The starting design was a nanobody modelled against a cytochrome c family protein from Pseudomonadota. All structures and binding effects described here were computed, and none was measured.

Target: MKRLVFIAGGGAALIGAALYAYTTVSAETDRVVLKDTDPVIVALGASVYEANCASCHGANLEGQANWRSPDEDGRLPAPPHDETGHTWHHDGDTLFRLTKYGTGALIGDPDYASNMPIYEGVLSDEEIIAVLSYIKSTWPDDVRARHDEMENRQ

Starting nanobody: QVQLVETGGGLVQAGGSLRLSCVASGGTFSTFIMGWFRQAPGKERDFVAGILPRVGRTYYQDSVKGRFTISRDNAKNTVYLQMNSLKPEDTAVYYCKALTNLLGRRRSDEDVWGRGTLVTVSS

The two are predicted to dock like this:
Amino acid sequence: MKRLVFIAGGGAALIGAALYAYTTVSAETDRVVLKDTDPVIVALGASVYEANCASCHGANLEGQANWRSPDEDGRLPAPPHDETGHTWHHDGDTLFRLTKYGTGALIGDPDYASNMPIYEGVLSDEEIIAVLSYIKSTWPDDVRARHDEMENRQ
Amino acid sequence: QVQLVETGGGLVQAGGSLRLSCVASGGTFSTFIMGWFRQAPGKERDFVAGILPRVGRTYYQDSVKGRFTISRDNAKNTVYLQMNSLKPEDTAVYYCKALTNLLGRRRSDEDVWGRGTLVTVSS
């Protein structure tokens, strides 16, 4: 009985290993991209932005005054998320990881001090993609097109 | 392929109520982001309400907050829009929409719309 199960389990293990390898390869090649043209995700993203982002980044994505200069604690004020800031210089996957895990995790510096919250466990992945998609949807057409080109090269 | 069918539209007096239903077939409904949109004559299609799959959070256009409620029943593959305190300006064709692959890491996504159901609110 156990020998028959192990023989059948051996075949199942080989099939399972192949499926595992297939899924891990697919997952490693997939990256988050923003969905700035989808009307449902953009609408949800606007709501997420108002609730979680606008108090620091501005209702009009304008950022805080003097955002290029550290405050007295050495931390940067919230930058703009419009075309005058640097948000559109990063692909969607980088923006997603920065929002979810924070700058320190992204650059490998666990002591990095930031005024921006880490959203892991606070916002779902859907909500993070939604807010970033909303932000992108507000950019001028040429900026969005350049960002699209950057994402398509991945 | 995912298909969506709305029901529940009709004629109602101002101040009345309607419940719209949208039944999905195909795909894995419990993972979809679902939304309701509406299009009044001569206007663009506007967002009304949305609902996330896992957290189940709901989002509303300001003009419908407190009057409309979106909900989902994953066992029935159905999203609902309960519309209370209806006003003549709520008159529109109401469309159900699914976003079926948000967490897929591909740019292209299968956008699915229903055919719509007409809601007419008489004064």

Numbering runs sequentially along each chain, without an antibody scheme. The nanobody lay across two target helices. Its framework residues F37, F47 and W113 covered target P39, V40 and A43, while K97 in CDR3 formed a salt bridge with the neighbouring target D38. On the other helix, target E126 and E127 paired with CDR2 residues R54 and R57, and CDR3 leucines rested against target D125, E126 and I129. Each candidate was compared with the parent sequence, meaning the best design up to that point.

## Candidate 1

M34F in CDR1, P53N and R57F in CDR2, and R105N in CDR3 were together predicted to be very harmful. No reliable pose emerged. Of the old residues, only R57 had made substantial contact, including its salt bridge to target E127. Phenylalanine cannot replace that charge, although the other changes may also have contributed.

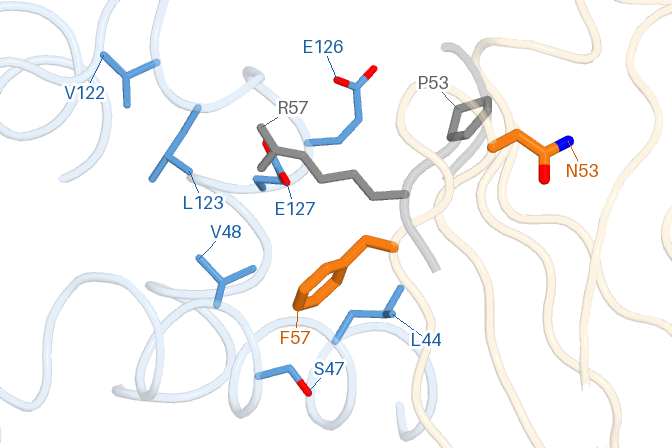
R57F and P53N near target L44, E126 and E127, with old side chains gray, new ones orange and target residues blue. Only one of the repeated predictions is pictured each time, with dashes for its possible hydrogen bonds; the discussion ignores those that don't recur across predictions.

## Candidate 2

T31D in CDR1, with R105V, R106V and R107G in CDR3, scored far below the parent sequence and could not be placed with confidence. R107 had formed salt bridges with target D148 and E151, while the other arginines only grazed the target loop around V33. Removing so much positive charge and adding an aspartate may have suited this acidic surface poorly.

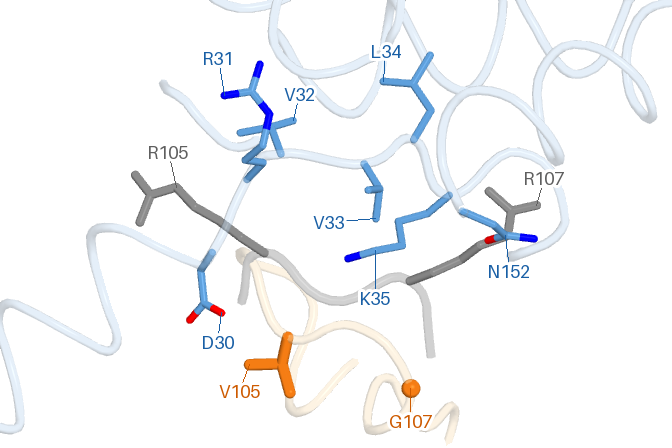
R107G and R105V laid onto the earlier pose, near target R31, V33 and K35.

## Candidate 3

L52I in CDR2 and G104K in CDR3 were predicted to be helpful and were carried forward. The branched I52 kept leucine's contact with target L44 but touched E126 in place of E127. G104 had merely brushed target K35, whereas K104 lay against V33 and hydrogen-bonded to the backbones of R31, E151 and Q154. Either better CDR2 packing or CDR3 anchoring could explain the gain.

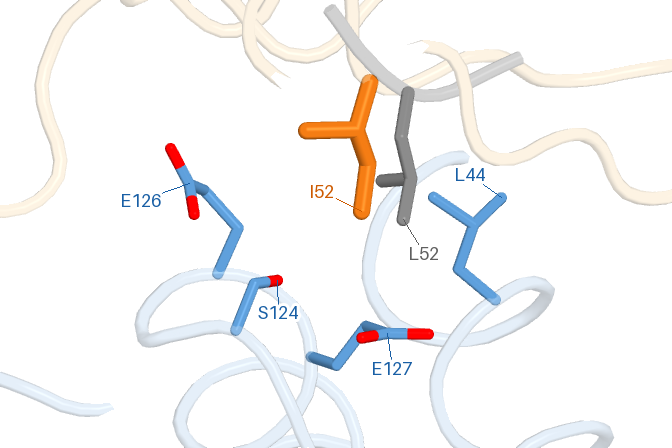
L52I beside target L44, E126 and E127.

## Candidate 4

The CDR3 changes L99I, L102V, R107Q and D111S scored above the parent sequence, and all were kept. D111 had sat close to target D38, a like charge, and neutral S111 hydrogen-bonded to it instead. I99 and V102 gave up contact with target I41 and E126 respectively, while position 107 had no steady partner before or after. Relief of repulsion is a plausible explanation, though D111S was never tested alone.

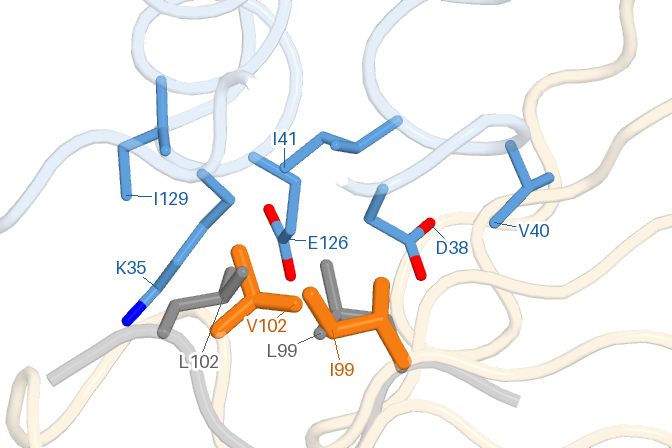
L99I and L102V near target K35, D38, I41 and I129.

## Candidate 5

I99G in CDR3 was predicted to be very harmful. Isoleucine had rested against target K35 and D38, and with glycine no dependable pose remained. Losing the side chain probably left a gap and made the loop more flexible.

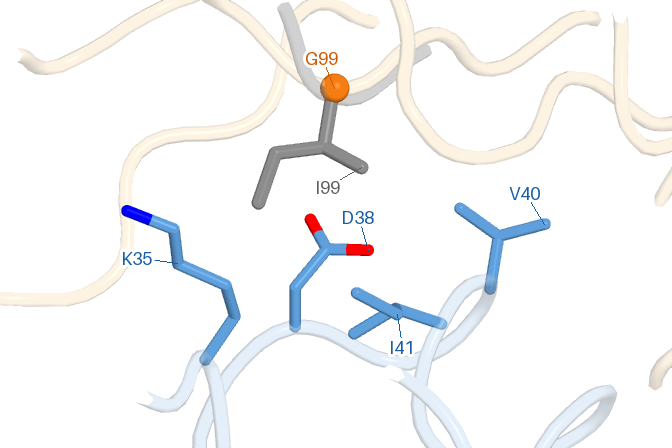
I99G laid onto the earlier pose, near target K35, D38 and I41.

## Candidate 6

S30K in CDR1 was predicted to be harmless, but offered no gain and was not kept. Serine had only skimmed target E126, and lysine found no lasting partner. An added positive charge apparently did little at this edge of the interface.

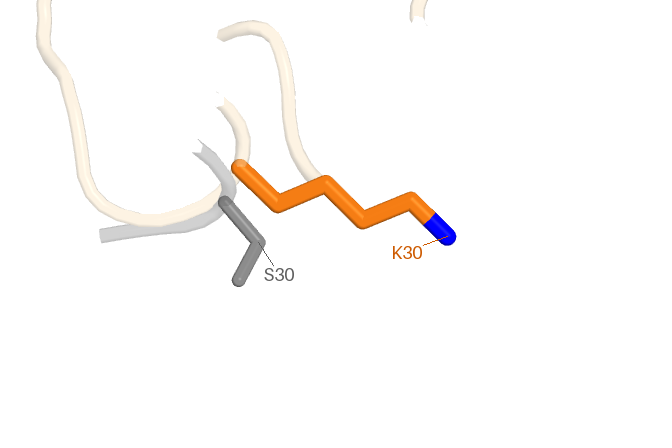
S30K, with no target residue close enough to be drawn.

## Candidate 7

I52L in CDR2 and K104G in CDR3, which restored the starting residues, scored far below the parent sequence. I52 had by now contacted target L44, E126 and E127, but leucine reached only E127. G104 made a backbone hydrogen bond to target K35, where lysine had just grazed R31. Binder I33 also lost target V40 and I41. Poorer helix packing may explain the drop, but the two changes remained unseparated.

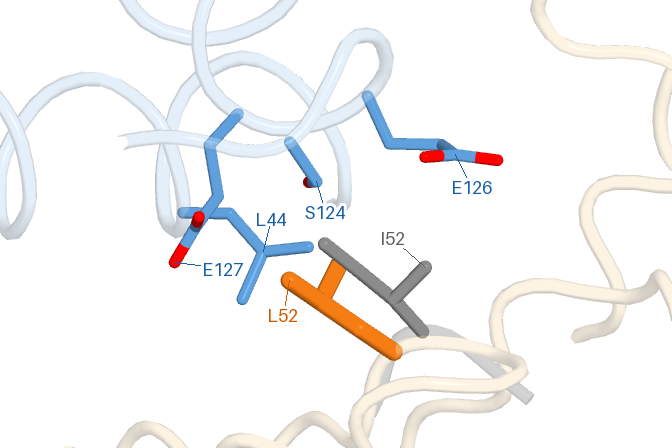
I52L beside target L44, E126 and E127.

## Candidate 8

For A98R in CDR3, the prediction was a very harmful effect. Alanine had lain just within reach of target D38, yet arginine formed no steady contact. The pose shifted, separating binder I33 from target V40 and I41, and binder F37 from P39. The long side chain probably disturbed how the nanobody was seated.

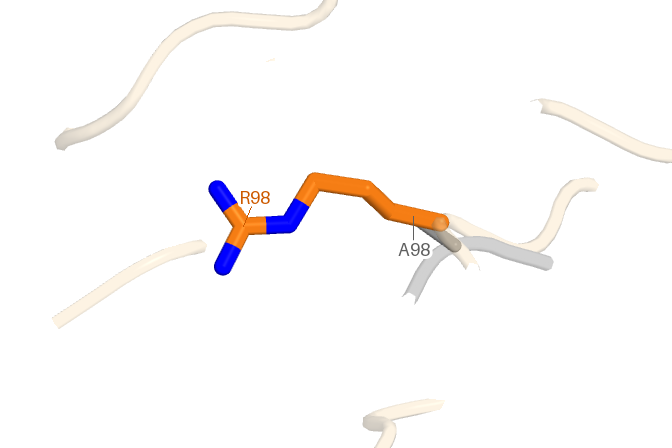
A98R with the old binder laid onto the new pose and no target residue close enough to be drawn.

## Candidate 9

Y59T in CDR2 and D109Y in CDR3 scored about level with the parent sequence, which was retained. Y59 had touched target L44 and V48 and hydrogen-bonded to E127, while the shorter threonine contacted A43 and L44. Y109 traded aspartate's salt bridge with target K35 for a hydrogen bond to D38, still lying against K35. Both changes may have been tolerated, or their effects may have cancelled.

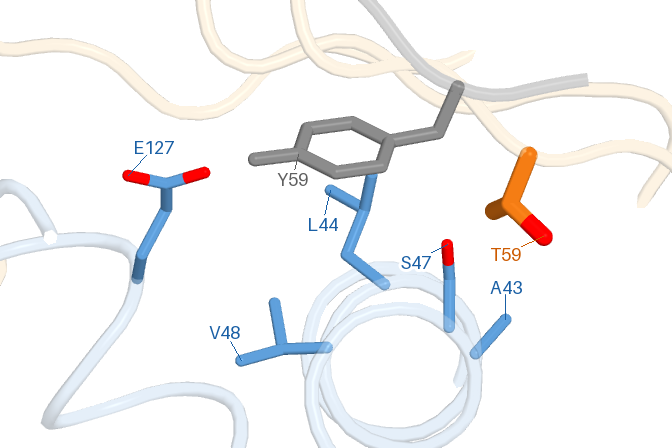
Y59T near target A43, L44, V48 and E127.

## Candidate 10

K97I in CDR3 scored far below the parent sequence. Lysine had done two jobs, pairing its charged tip with target D38 and laying its carbon chain against P39 and V40. Isoleucine kept only V40, and the pose moved. This suggests that the site needed length and charge as well as a nonpolar surface.

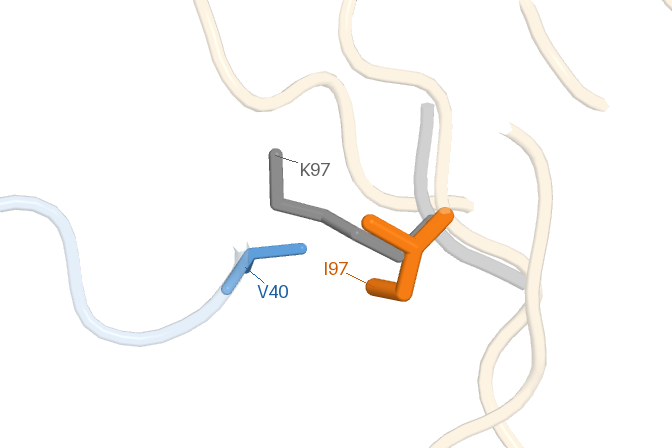
K97I beside target V40, with the old binder laid onto the new pose.

## Candidate 11

D109S and S111T in CDR3 were predicted to be very harmful, leaving no credible pose. D109 had paired with target K35, and S111 had hydrogen-bonded to D38. Candidate 9 had tolerated losing the same salt bridge, so that loss alone is a weak explanation. Threonine's extra methyl group might have crowded the site, but the cause remained unresolved.

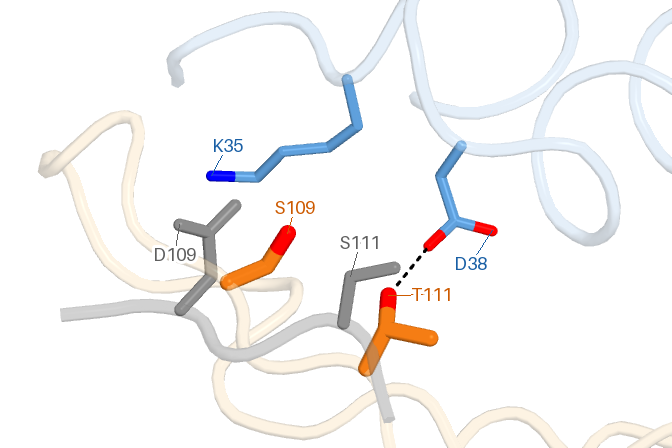
D109S and S111T near target K35 and D38.

## Candidate 12

R57K and Y59W in CDR2, combined with A98L and R105P in CDR3, scored far below the parent sequence. K57 kept the salt bridge to target E127 but lost arginine's hydrogen bond to the V122 backbone. W59 left target E127 and V48 for V40 and A43. L98 found no steady partner, and position 105 moved from target T29 to E28. Bulk at 98 or a proline constraining the loop may have mattered, as may the CDR2 losses.

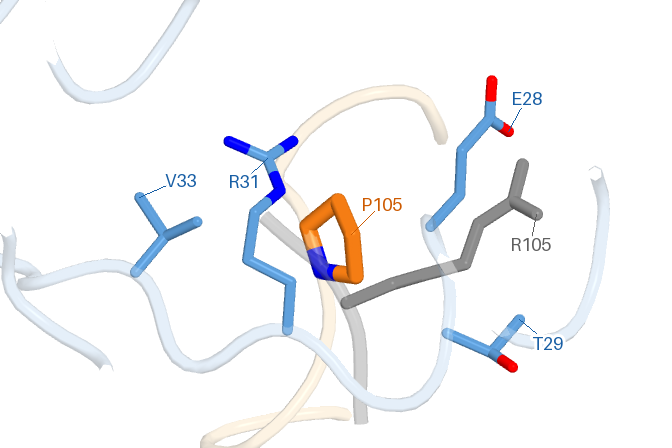
R105P near target E28, T29 and R31.

## Candidate 13

L103N in CDR3 was predicted to be very harmful. Leucine had lain against target D125 and E126, whereas asparagine left them and made a backbone hydrogen bond to K35. Even acidic residues offer carbon atoms for packing, and leucine probably used these to hold CDR3 against the helix.

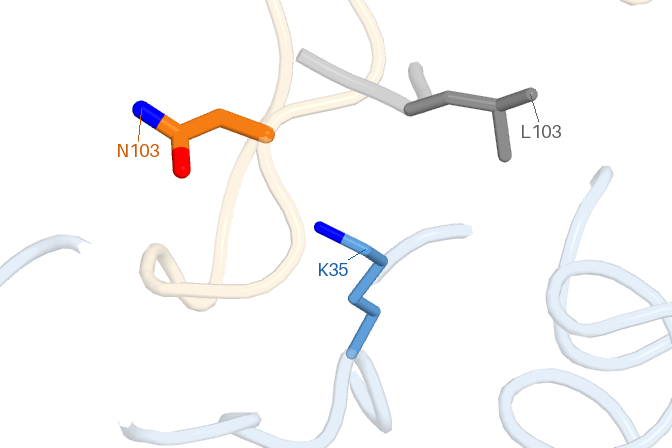
L103N near target K35, with the old binder laid onto the new pose.

## Candidate 14

I99N in CDR3 scored above the parent sequence and replaced it. Isoleucine had only packed against target K35 and D38. Asparagine hydrogen-bonded to D38 and packed against both D38 and I41. Nearby, binder V102 gained target I41 and E126, although binder D109 lost its salt bridge to K35. The amide appeared to suit this partly charged site, filling space that glycine could not while adding a polar bond.

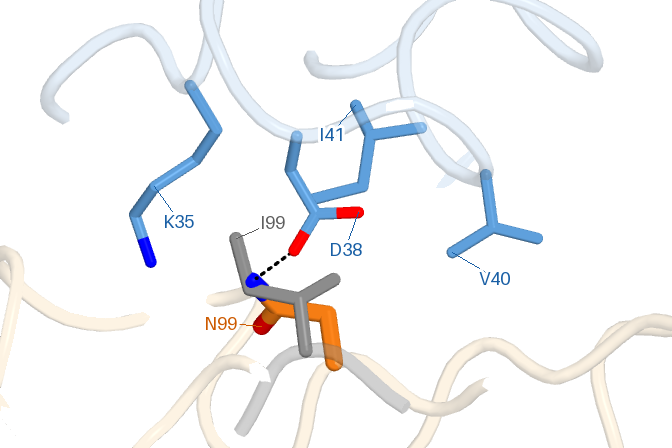
I99N near target K35, D38 and I41.

## Candidate 15

Q107R in CDR3 was predicted to be harmless, with no advantage, so glutamine stayed. Neither side chain held a steady target contact. The salt bridges that arginine had made in the starting design did not return, suggesting that this position now contributed little.

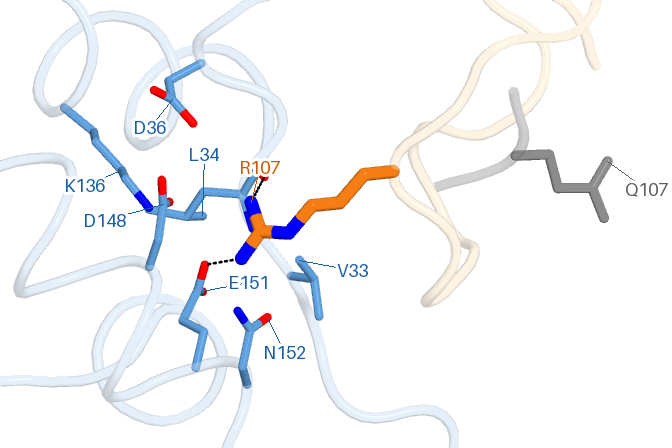
Q107R near target K136, D148 and E151, with the old binder laid onto the new pose.

## Candidate 16

I33V in CDR1 and K97Y in CDR3 together scored below the parent sequence. The smaller valine kept target E126 but lost isoleucine's contacts with V40 and L44. Tyrosine kept target V40 but gave up P39 and the D38 salt bridge. The latter losses echoed K97I, although thinner packing at 33 could also have contributed.

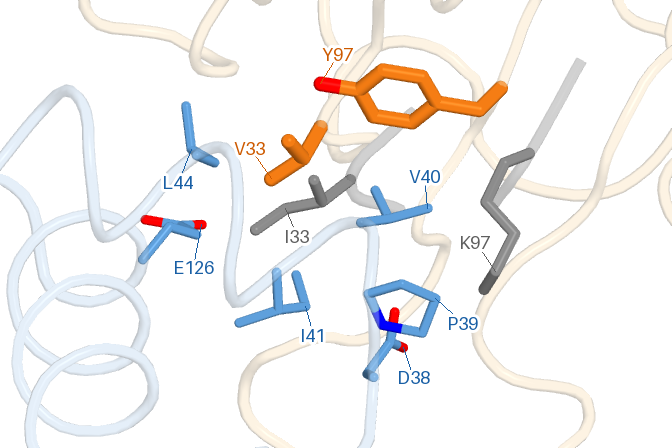
I33V and K97Y near target D38, V40, L44 and E126.

## Candidate 17

R57H in CDR2 was predicted to be harmful. Histidine hydrogen-bonded to target S47 and E127 and touched V48, but arginine's salt bridge to E127 disappeared. The pose shifted, and binder I33 and F47 lost target L44. A shorter, mostly neutral side chain was apparently a poor substitute despite its new hydrogen bonds.

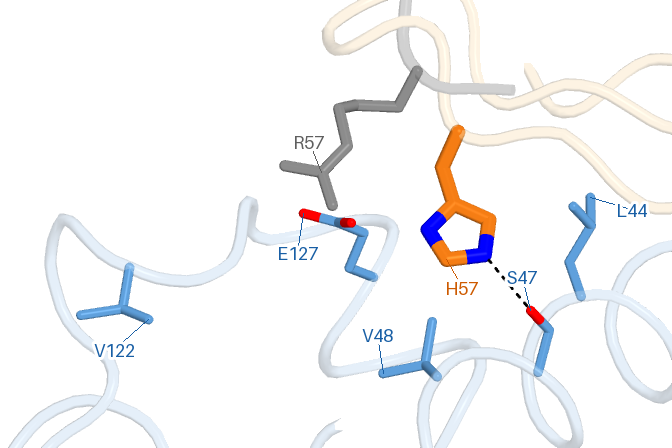
R57H near target S47, V48 and E127.

## Candidate 18

I52Y in CDR2, with N99S, N101Y and V102M in CDR3, scored far below the parent sequence. Y52 added target A130 to isoleucine's contacts, and S99 still hydrogen-bonded to D38. Y101 left target K35 for E126 and I129, while M102 left I41 and E126 for D30. The larger side chains may have forced the accompanying shift in pose, but no single change could be blamed.

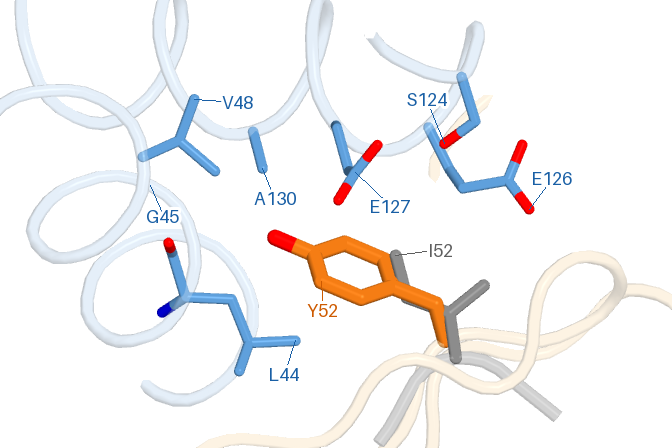
I52Y near target L44, E126, E127 and A130.

## The resulting design

The best design was candidate 14, carrying L52I, L99N, L102V, G104K, R107Q and D111S. It scored far above the start, with a confidently predicted interface.

Final nanobody: QVQLVETGGGLVQAGGSLRLSCVASGGTFSTFIMGWFRQAPGKERDFVAGIIPRVGRTYYQDSVKGRFTISRDNAKNTVYLQMNSLKPEDTAVYYCKANTNVLKRRQSDESVWGRGTLVTVSS

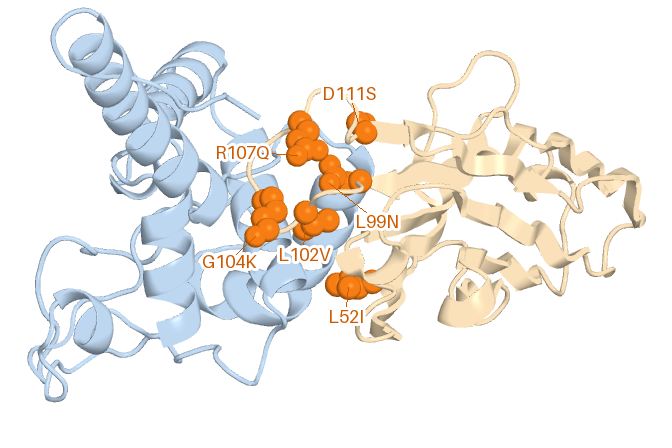
The whole final complex, with the target pale blue, the binder pale orange and side chains that differ from the start as orange spheres.

The predictions favored nonpolar cover over the target helix from P39 to V48, supplied by binder I33, F37, F47, I52 and W113. Around target D38, they favored a long positive side chain at binder position 97 and an amide at 99, and possibly a small neutral residue at 111. On the other helix, the preferred design paired R54 and R57 with target E126 and E127, and packed V102 and L103 against target E126, with L103 also covering D125.

Binder positions 30 and 107 appeared tolerant. The predictions argued against removing the charge at 57 or 97, placing glycine at 99, putting a large residue at 98, or exchanging the leucine at 103 for a small polar residue. New contacts generally failed to compensate when a change unseated the nanobody from the helices.